Designing a minibinder for a Vibrio inusitatus DUF4174 domain-containing protein

Target, the DUF4174 domain-containing protein: MASMKNGKEINSLSDFKWNYRVILINQLHSDIDFQNVLNTMSSEISERHIAWFLLTEGDVISNLNVRLSNDIQLQMQNTTASSNVVLIGKDGGIKMKLDELDLPAIFREIDSMPMRQAEMNNQLL

Starting binder: DEEELPEGFTRKQFRYFMRLFLEAAASRGISPSEARRLLIEFLRAQPREDSEDLYAAFEEFMENYPQ

Backbone model:
Amino acid sequence: MASMKNGKEINSLSDFKWNYRVILINQLHSDIDFQNVLNTMSSEISERHIAWFLLTEGDVISNLNVRLSNDIQLQMQNTTASSNVVLIGKDGGIKMKLDELDLPAIFREIDSMPMRQAEMNNQLL
Amino acid sequence: DEEELPEGFTRKQFRYFMRLFLEAAASRGISPSEARRLLIEFLRAQPREDSEDLYAAFEEFMENYPQ
Repeated sequence: MASMKNGKEINSLSDFKWNYRVILINQLHSDIDFQNVLNTMSSEISERHIAWFLLTEGDVISNLNVRLSNDIQLQMQNTTASSNVVLIGKDGGIKMKLDELDLPAIFREIDSMPMRQAEMNNQLL
Repeated sequence: DEEELPEGFTRKQFRYFMRLFLEAAASRGISPSEARRLLIEFLRAQPREDSEDLYAAFEEFMENYPQ
């Protein structure tokens, strides 16, 4: 699990640009335990520099140990208003929208990206 | 936003692109300072577009770079 420094508050999705790809997951309308699925795939998630945020009633769960301001939480809610799952690239752009979490599809999308392919070549993965 | 960077590109983005490029540049005998100059020249010549497409175009540009 990748972590940021404790005690620092994150105020915007733009703070993740060029460090992380972001998956936003709106769980308000689902009984599926997405946290278990995400934890099972933690190695694959870490390899792709993914920060994920699971929006539940009253809380946001993440693989990062960070504090989220009200501003970024509202931003996450607005971003997932029309699609329950959103993939945001390292450039902060929306790359994929899904109605339900599909990590294999998300990994395939990421792995097709030139910057991801360059990462794999330079890190000898 | 830096005096040396093309308009519309941040230091964070530029550092990330350089990290992706430096190992490939070294294998071709291109020094870090040359790699930086080439990337800046390329970015100045490009319209603003999606960063994945932009990086792919830079790789193609470098594949055709004279020896």

Every structure and binding outcome here is predicted by computation; none is measured.

1. What happens to binding of the target when the starting binder carries Lys12 to Arg, Tyr16 to Phe, Leu20 to Ile and Ala24 to Met? Result: Binding probably deteriorates sharply, so the starting design remains the parent, the best design so far on which each round builds. In its first helix, Tyr16 rests against target Trp18, Lys90 and Met115 and hydrogen-bonds to target Glu119. Phe lacks the hydroxyl for that bond, a plausible cost. However, the variant cannot be placed reliably on the target, and any of the four replacements could be responsible.

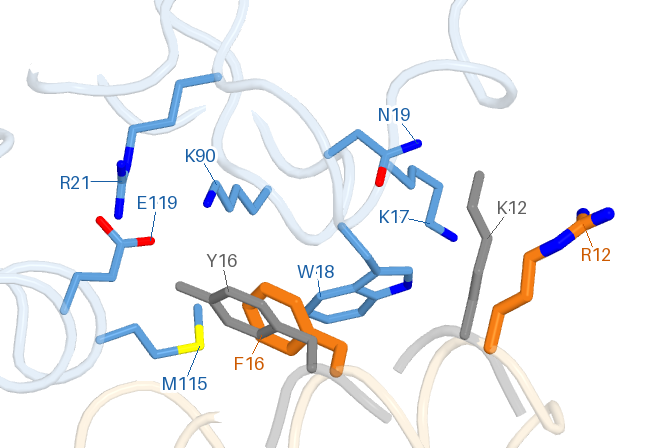
Tyr16 to Phe and Lys12 to Arg are overlaid on the parent's pose, with old side chains gray, new ones orange, and target residues, including Lys17, Trp18 and Glu119, blue. Only one of the repeated predictions is pictured each time, with dashes for its possible hydrogen bonds; the text goes by what most predictions agree on, which may be fewer bonds.

2. Does Phe21 to Leu strengthen the binder's attachment to the target? Result: No, predicted binding gets much weaker. Binder Phe21, in helix 1, makes no lasting contact with the target, yet replacing it leaves no dependable complex. The contacts do not explain this; the ring may support the binder's own fold.

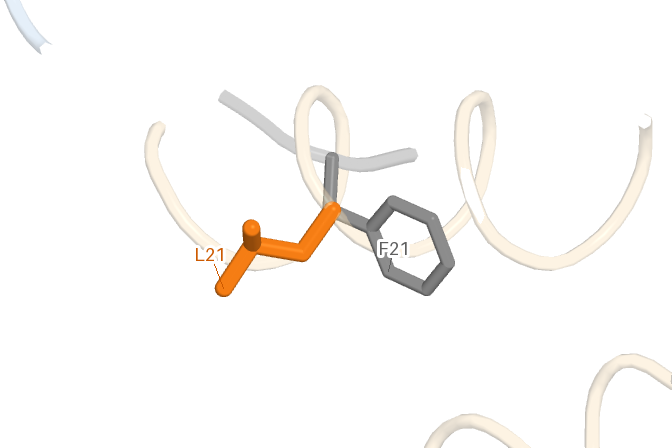
Phe21 to Leu is shown, with no target residue near enough to draw.

3. What is Glu52 to Leu likely to do to binding? Result: Likely diminish it greatly. Binder Glu52, in helix 3, lies against target Met113, Pro114 and Met115 and hydrogen-bonds to the Met115 backbone. Leu offers hydrophobic surface but no side-chain hydrogen bond, and the variant finds no convincing placement. This lone replacement suggests that the carboxylate anchors the binder.

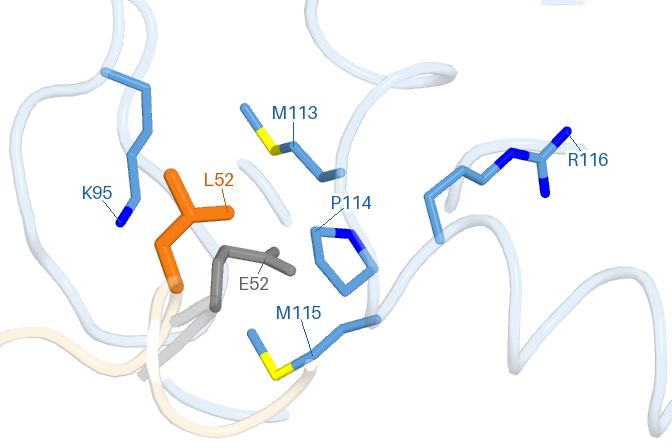
Glu52 to Leu is overlaid on the parent's pose beside target Met113, Pro114 and Met115.

4. Is the variant with Gln13 to Trp, Leu20 to Val, Asp50 to Ala and Ser51 to Val predicted to improve on the parent? Result: No, it is predicted to be a large step backward, with no trustworthy bound arrangement. Binder Leu20 contacts target Met115, Ala118 and Glu119, which the shorter Val may struggle to reach. Ala50 cannot keep Asp50's salt bridge to target Lys95, and the larger residues at 13 and 51 may crowd target Trp18. These effects cannot be separated.

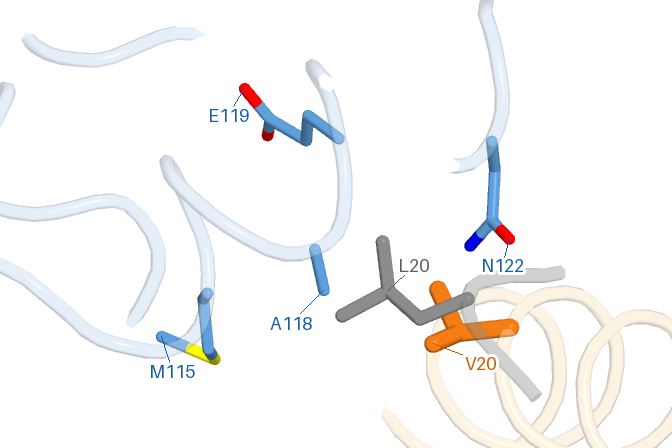
Leu20 to Val is overlaid on the parent's pose beside target Met115, Ala118, Glu119 and Asn122.

5. Does the variant with Tyr16 to Asn and Asp50 to Gln hold the target more tightly? Result: Seemingly not; its predicted grip loosens greatly, and its position becomes uncertain. Asn is probably too small to span target Trp18, Lys90 and Met115 as the binder's tyrosine does. Neutral Gln also gives up the charge pairing with target Lys95, so either replacement may contribute.

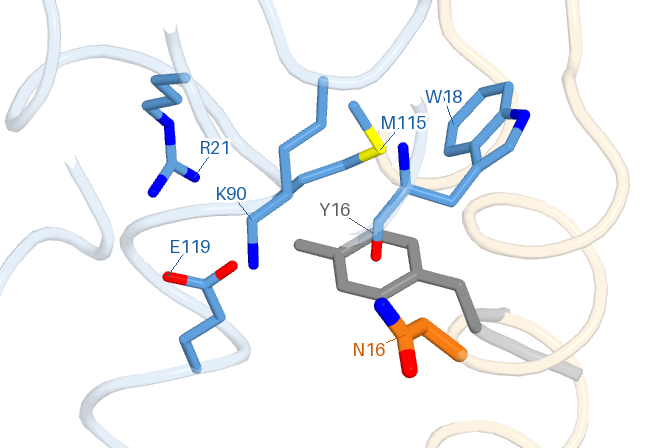
Tyr16 to Asn is overlaid on the parent's pose among target Trp18, Lys90, Met115 and Glu119.

6. Would you expect Gln13 to Leu, Phe17 to Tyr and Glu52 to Lys to help this binder engage the target? Result: No, they are expected to hinder engagement severely, and no reliable complex emerges. Lys52 cannot accept a hydrogen bond from the target Met115 backbone, which fits round 3. The other replacements may also disturb binder Gln13's contact with target Trp18 and Phe17's with target Met115.

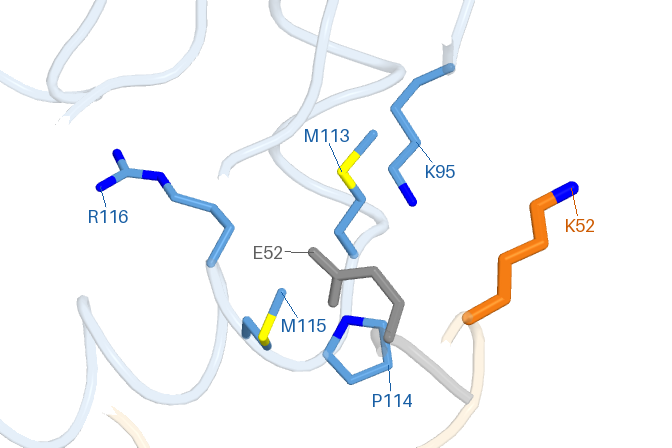
Glu52 to Lys is overlaid on the parent's pose near target Lys95, Met115 and Arg116.

7. What happens to binding when the binder carries Thr10 to Ser? Result: Predicted binding improves, and this variant becomes the parent. The replacement removes a methyl group from a loop residue while keeping its hydroxyl. Both side chains only graze target Trp18, so the contacts leave the gain unexplained.

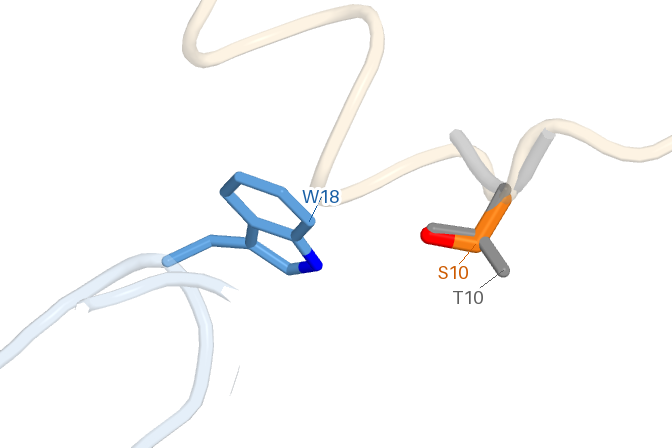
Thr10 to Ser is shown beside target Trp18.

8. Do Glu23 to Arg and Ser51 to Ala strengthen binding to the target? Result: Yes, they strengthen predicted binding, and both are carried forward. In binder helix 1, Glu23 touches target Asn122 and Leu125; Arg instead lies along Asn122 and Gln123 and hydrogen-bonds to the Asn122 backbone. Binder Ala51 keeps serine's contacts with target Trp18, Asp91 and Met115. Arginine's long reach and hydrogen-bond donors may explain the gain, though neither replacement is tested alone.

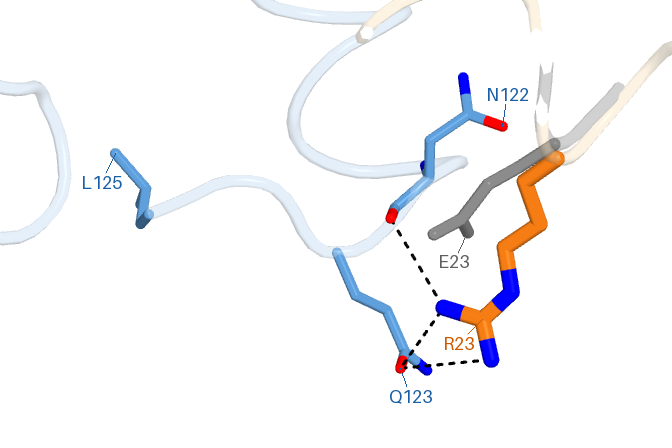
Glu23 to Arg is shown with target Asn122, Gln123 and Leu125.

9. What are Lys12 to Glu, Leu43 to Met and Gln46 to Asn likely to do to binding? Result: Enhance it, the prediction says, and all three join the parent. Binder Glu12 still leans on target Trp18 but lacks lysine's hydrogen bond to the target Asp15 backbone, while positions 43 and 46 make no persistent target contact before or after. Binder Arg23 also loses its backbone bond, and Ala51 and Tyr55 lose contact with target Met115. These losses do not account for an improvement.

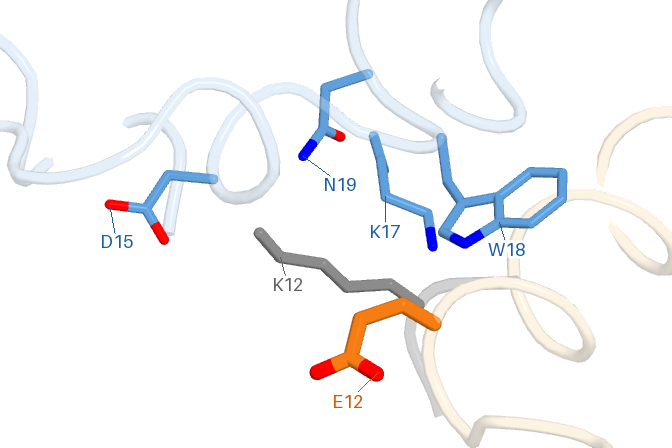
Lys12 to Glu is shown with target Asp15, Lys17, Trp18 and Asn19.

10. Is the variant with Phe17 to Trp, Ser27 to Arg, Glu49 to Met and Tyr55 to Phe predicted to improve on the parent? Result: Yes, it is a predicted improvement, and all four are kept. Binder Trp17 retains the contact with target Met115. Where binder Tyr55 touches only target Ala118, Phe also reaches Pro114 and Met115, a nonpolar patch that may prefer a ring without a hydroxyl. Binder Tyr16 gains a hydrogen bond to target Lys90, Arg23 trades its contacts with target Gln123 for the Asn122 backbone bond, and Leu20 leaves target Met115. Positions 27 and 49 stay off the interface, and no single replacement can be credited.

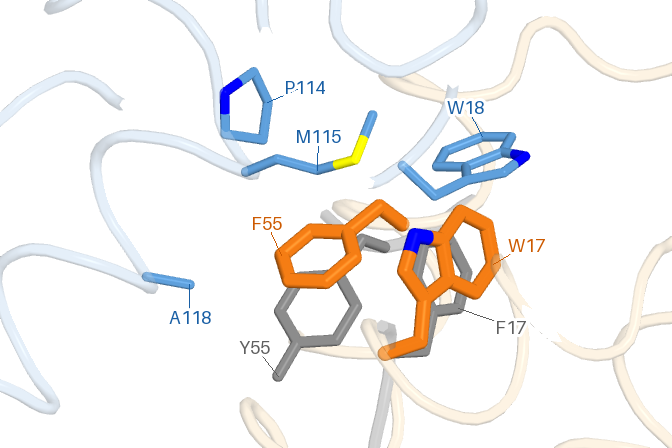
Tyr55 to Phe and Phe17 to Trp are shown with target Trp18, Pro114, Met115 and Ala118.

11. Does the variant with Gln13 to Glu and Phe55 to Asn hold the target more tightly? Result: Seemingly not; its modelled grip loosens greatly. Binder Glu13 still touches target Trp18. Asn55 keeps target Pro114 and hydrogen-bonds to Gln117, but gives up Met115 and Ala118. The binder shifts, separating its Leu20 from target Ala118 and breaking Arg23's backbone bond. New contacts, including a salt bridge from binder Glu12 to target Lys17, apparently cannot make up for the lost nonpolar packing.

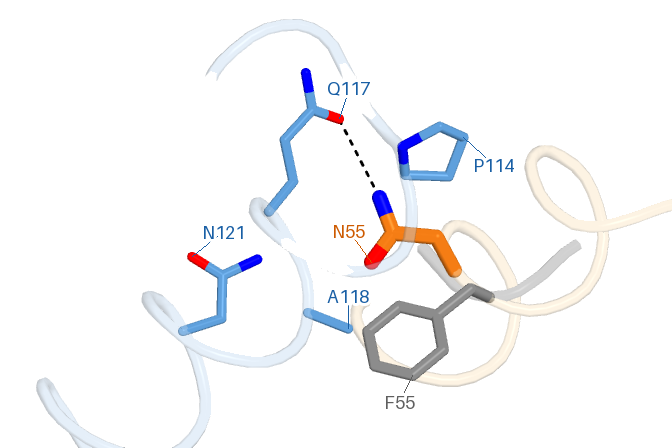
Phe55 to Asn is shown near target Pro114, Gln117 and Ala118, with the parent overlaid on the new pose.

12. Would you expect Tyr16 to Ile, Ala51 to Gly and Glu59 to Asp to help the binder engage? Result: No, they are expected to hinder engagement badly, leaving no credible docking. Ile cannot make binder Tyr16's hydrogen bonds to target Lys90 and Glu119. Gly removes the methyl group beside target Asp91 and may loosen binder helix 3. Binder Glu59 only brushes target Ala118, making it a less obvious suspect.

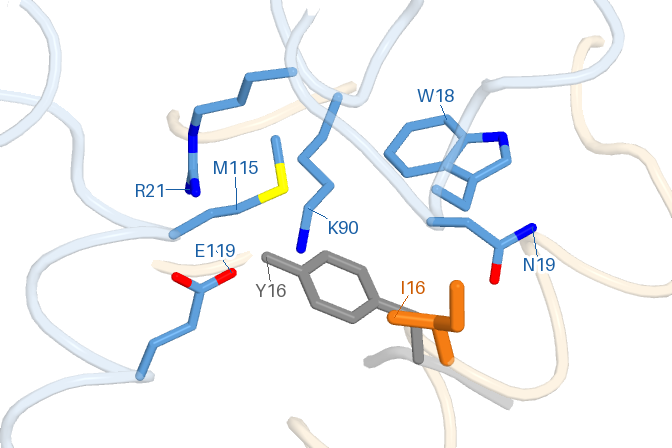
Tyr16 to Ile is overlaid on the parent's pose among target Trp18, Lys90, Met115 and Glu119.

13. What happens to binding when the binder carries Gln13 to Leu, Arg19 to Lys, Leu20 to Glu and Glu52 to Asp? Result: Binding probably deteriorates sharply, and the modelled complex is unreliable. Asp52 keeps the charge but may be too short to reach the target Met115 backbone. Glu20 would put a negative charge beside target Glu119. Binder Gln13's contact with target Trp18 is also at stake, whereas Arg19 scarcely meets the target.

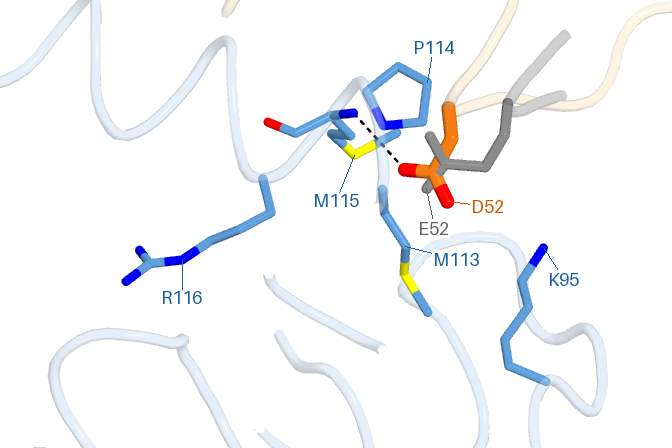
Glu52 to Asp is shown with target Met113, Pro114 and Met115.

14. Do Trp17 to Phe, Leu22 to Ala, Phe42 to His and Ala56 to Gly strengthen binding? Result: No, predicted binding gets weaker. Binder Phe17 still meets target Met115, but Gly56 nearly loses alanine's contact with target Pro114. Binder Tyr16 loses its bond to target Lys90 and its packing against Glu119, although Leu20 regains target Met115 and Arg23 bonds to the target Asn121 backbone. Binder positions 22 and 42 lie off the interface and may matter through the fold.

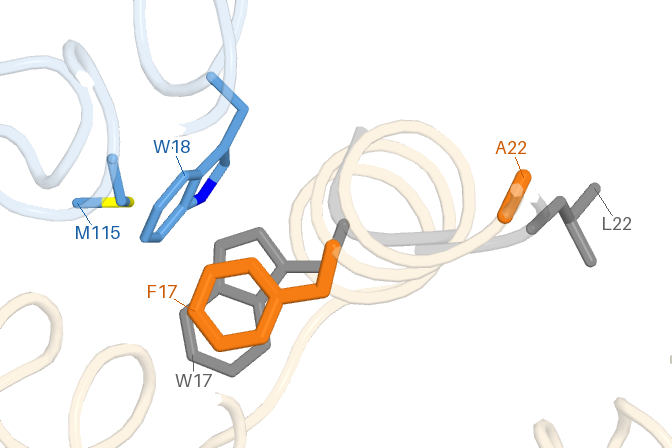
Trp17 to Phe and Leu22 to Ala are shown with target Trp18 and Met115.

15. What is Gln13 to Phe likely to do to binding? Result: Likely diminish it greatly. Phe still touches target Trp18, but the modelled binder moves: its Tyr16 loses the bond to target Lys90 and packing against Glu119, and its Trp17 leaves target Met115. Pairing two aromatic rings looks attractive, yet glutamine's slim, neutral, polar side chain seems to seat the neighboring residues better.

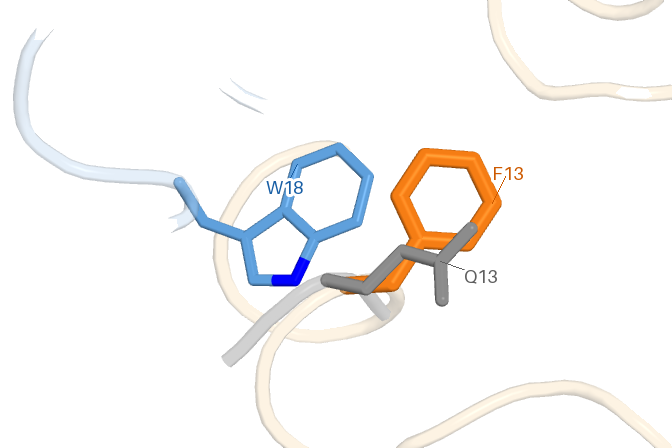
Gln13 to Phe is shown beside target Trp18.

16. Is the variant with Glu12 to Ser, Ala51 to Val, Glu52 to Lys and Ala56 to Ser predicted to improve on the parent? Result: No, the prediction is a large step backward, with no dependable bound structure. Losing binder Glu52's bond to target Met115 could suffice, as round 3 suggests. Val51 may also crowd target Asp91, Ser56 brings a hydroxyl toward nonpolar target Pro114, and Ser12 offers target Trp18 less surface.

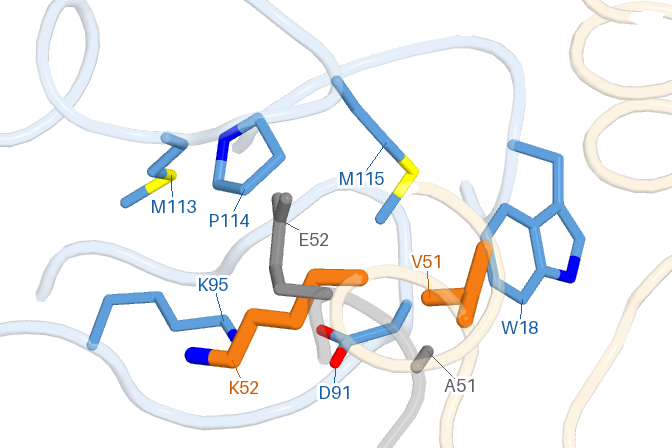
Glu52 to Lys and Ala51 to Val are overlaid on the parent's pose near target Trp18, Asp91, Lys95 and Met115.

The best design is the parent from round 10, predicted to bind far better than the start and with a confidently modelled interface: DEEELPEGFSREQFRYWMRLFLRAAARRGISPSEARRLLIEFMRANPRMDAEDLFAAFEEFMENYPQ

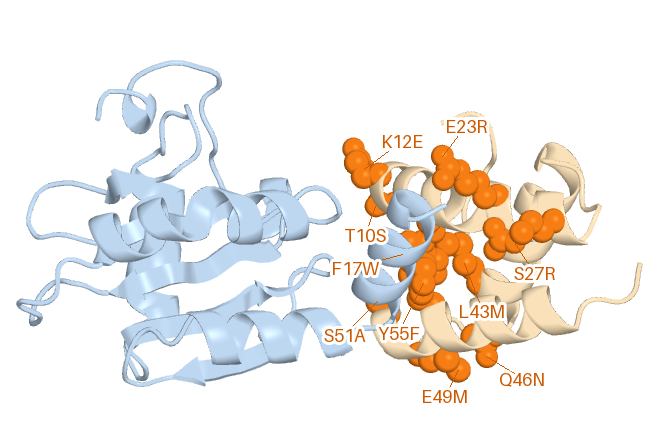
The final complex shows the target in pale blue and the binder in pale orange, with side chains that differ from the start as orange spheres.

The predictions favor a binder that covers target Trp18 and the nonpolar patch of Pro114, Met115 and Ala118, with hydrogen bonds around them. Single replacements give the firmest evidence: the binder does better with Glu52 reaching the target Met115 backbone, Gln13 against target Trp18, Phe21 off the interface and Ser10 at its edge.

Combined replacements suggest the remaining preferences. Binder Tyr16 supplies a ring for packing and hydrogen bonds to target Lys90 and Glu119. Hydrophobic binder Trp17, Leu20 and Phe55 cover the patch, small alanines suit positions 51 and 56, and Arg23 reaches the target Asn122 backbone. The predictions disfavor removing, reversing or shortening the acidic side chain at 52 and placing a bulky ring at 13. Less certainly, they argue against losing tyrosine at 16, polar residues at 20 or 55, valine at 51, and glycine in helix 3.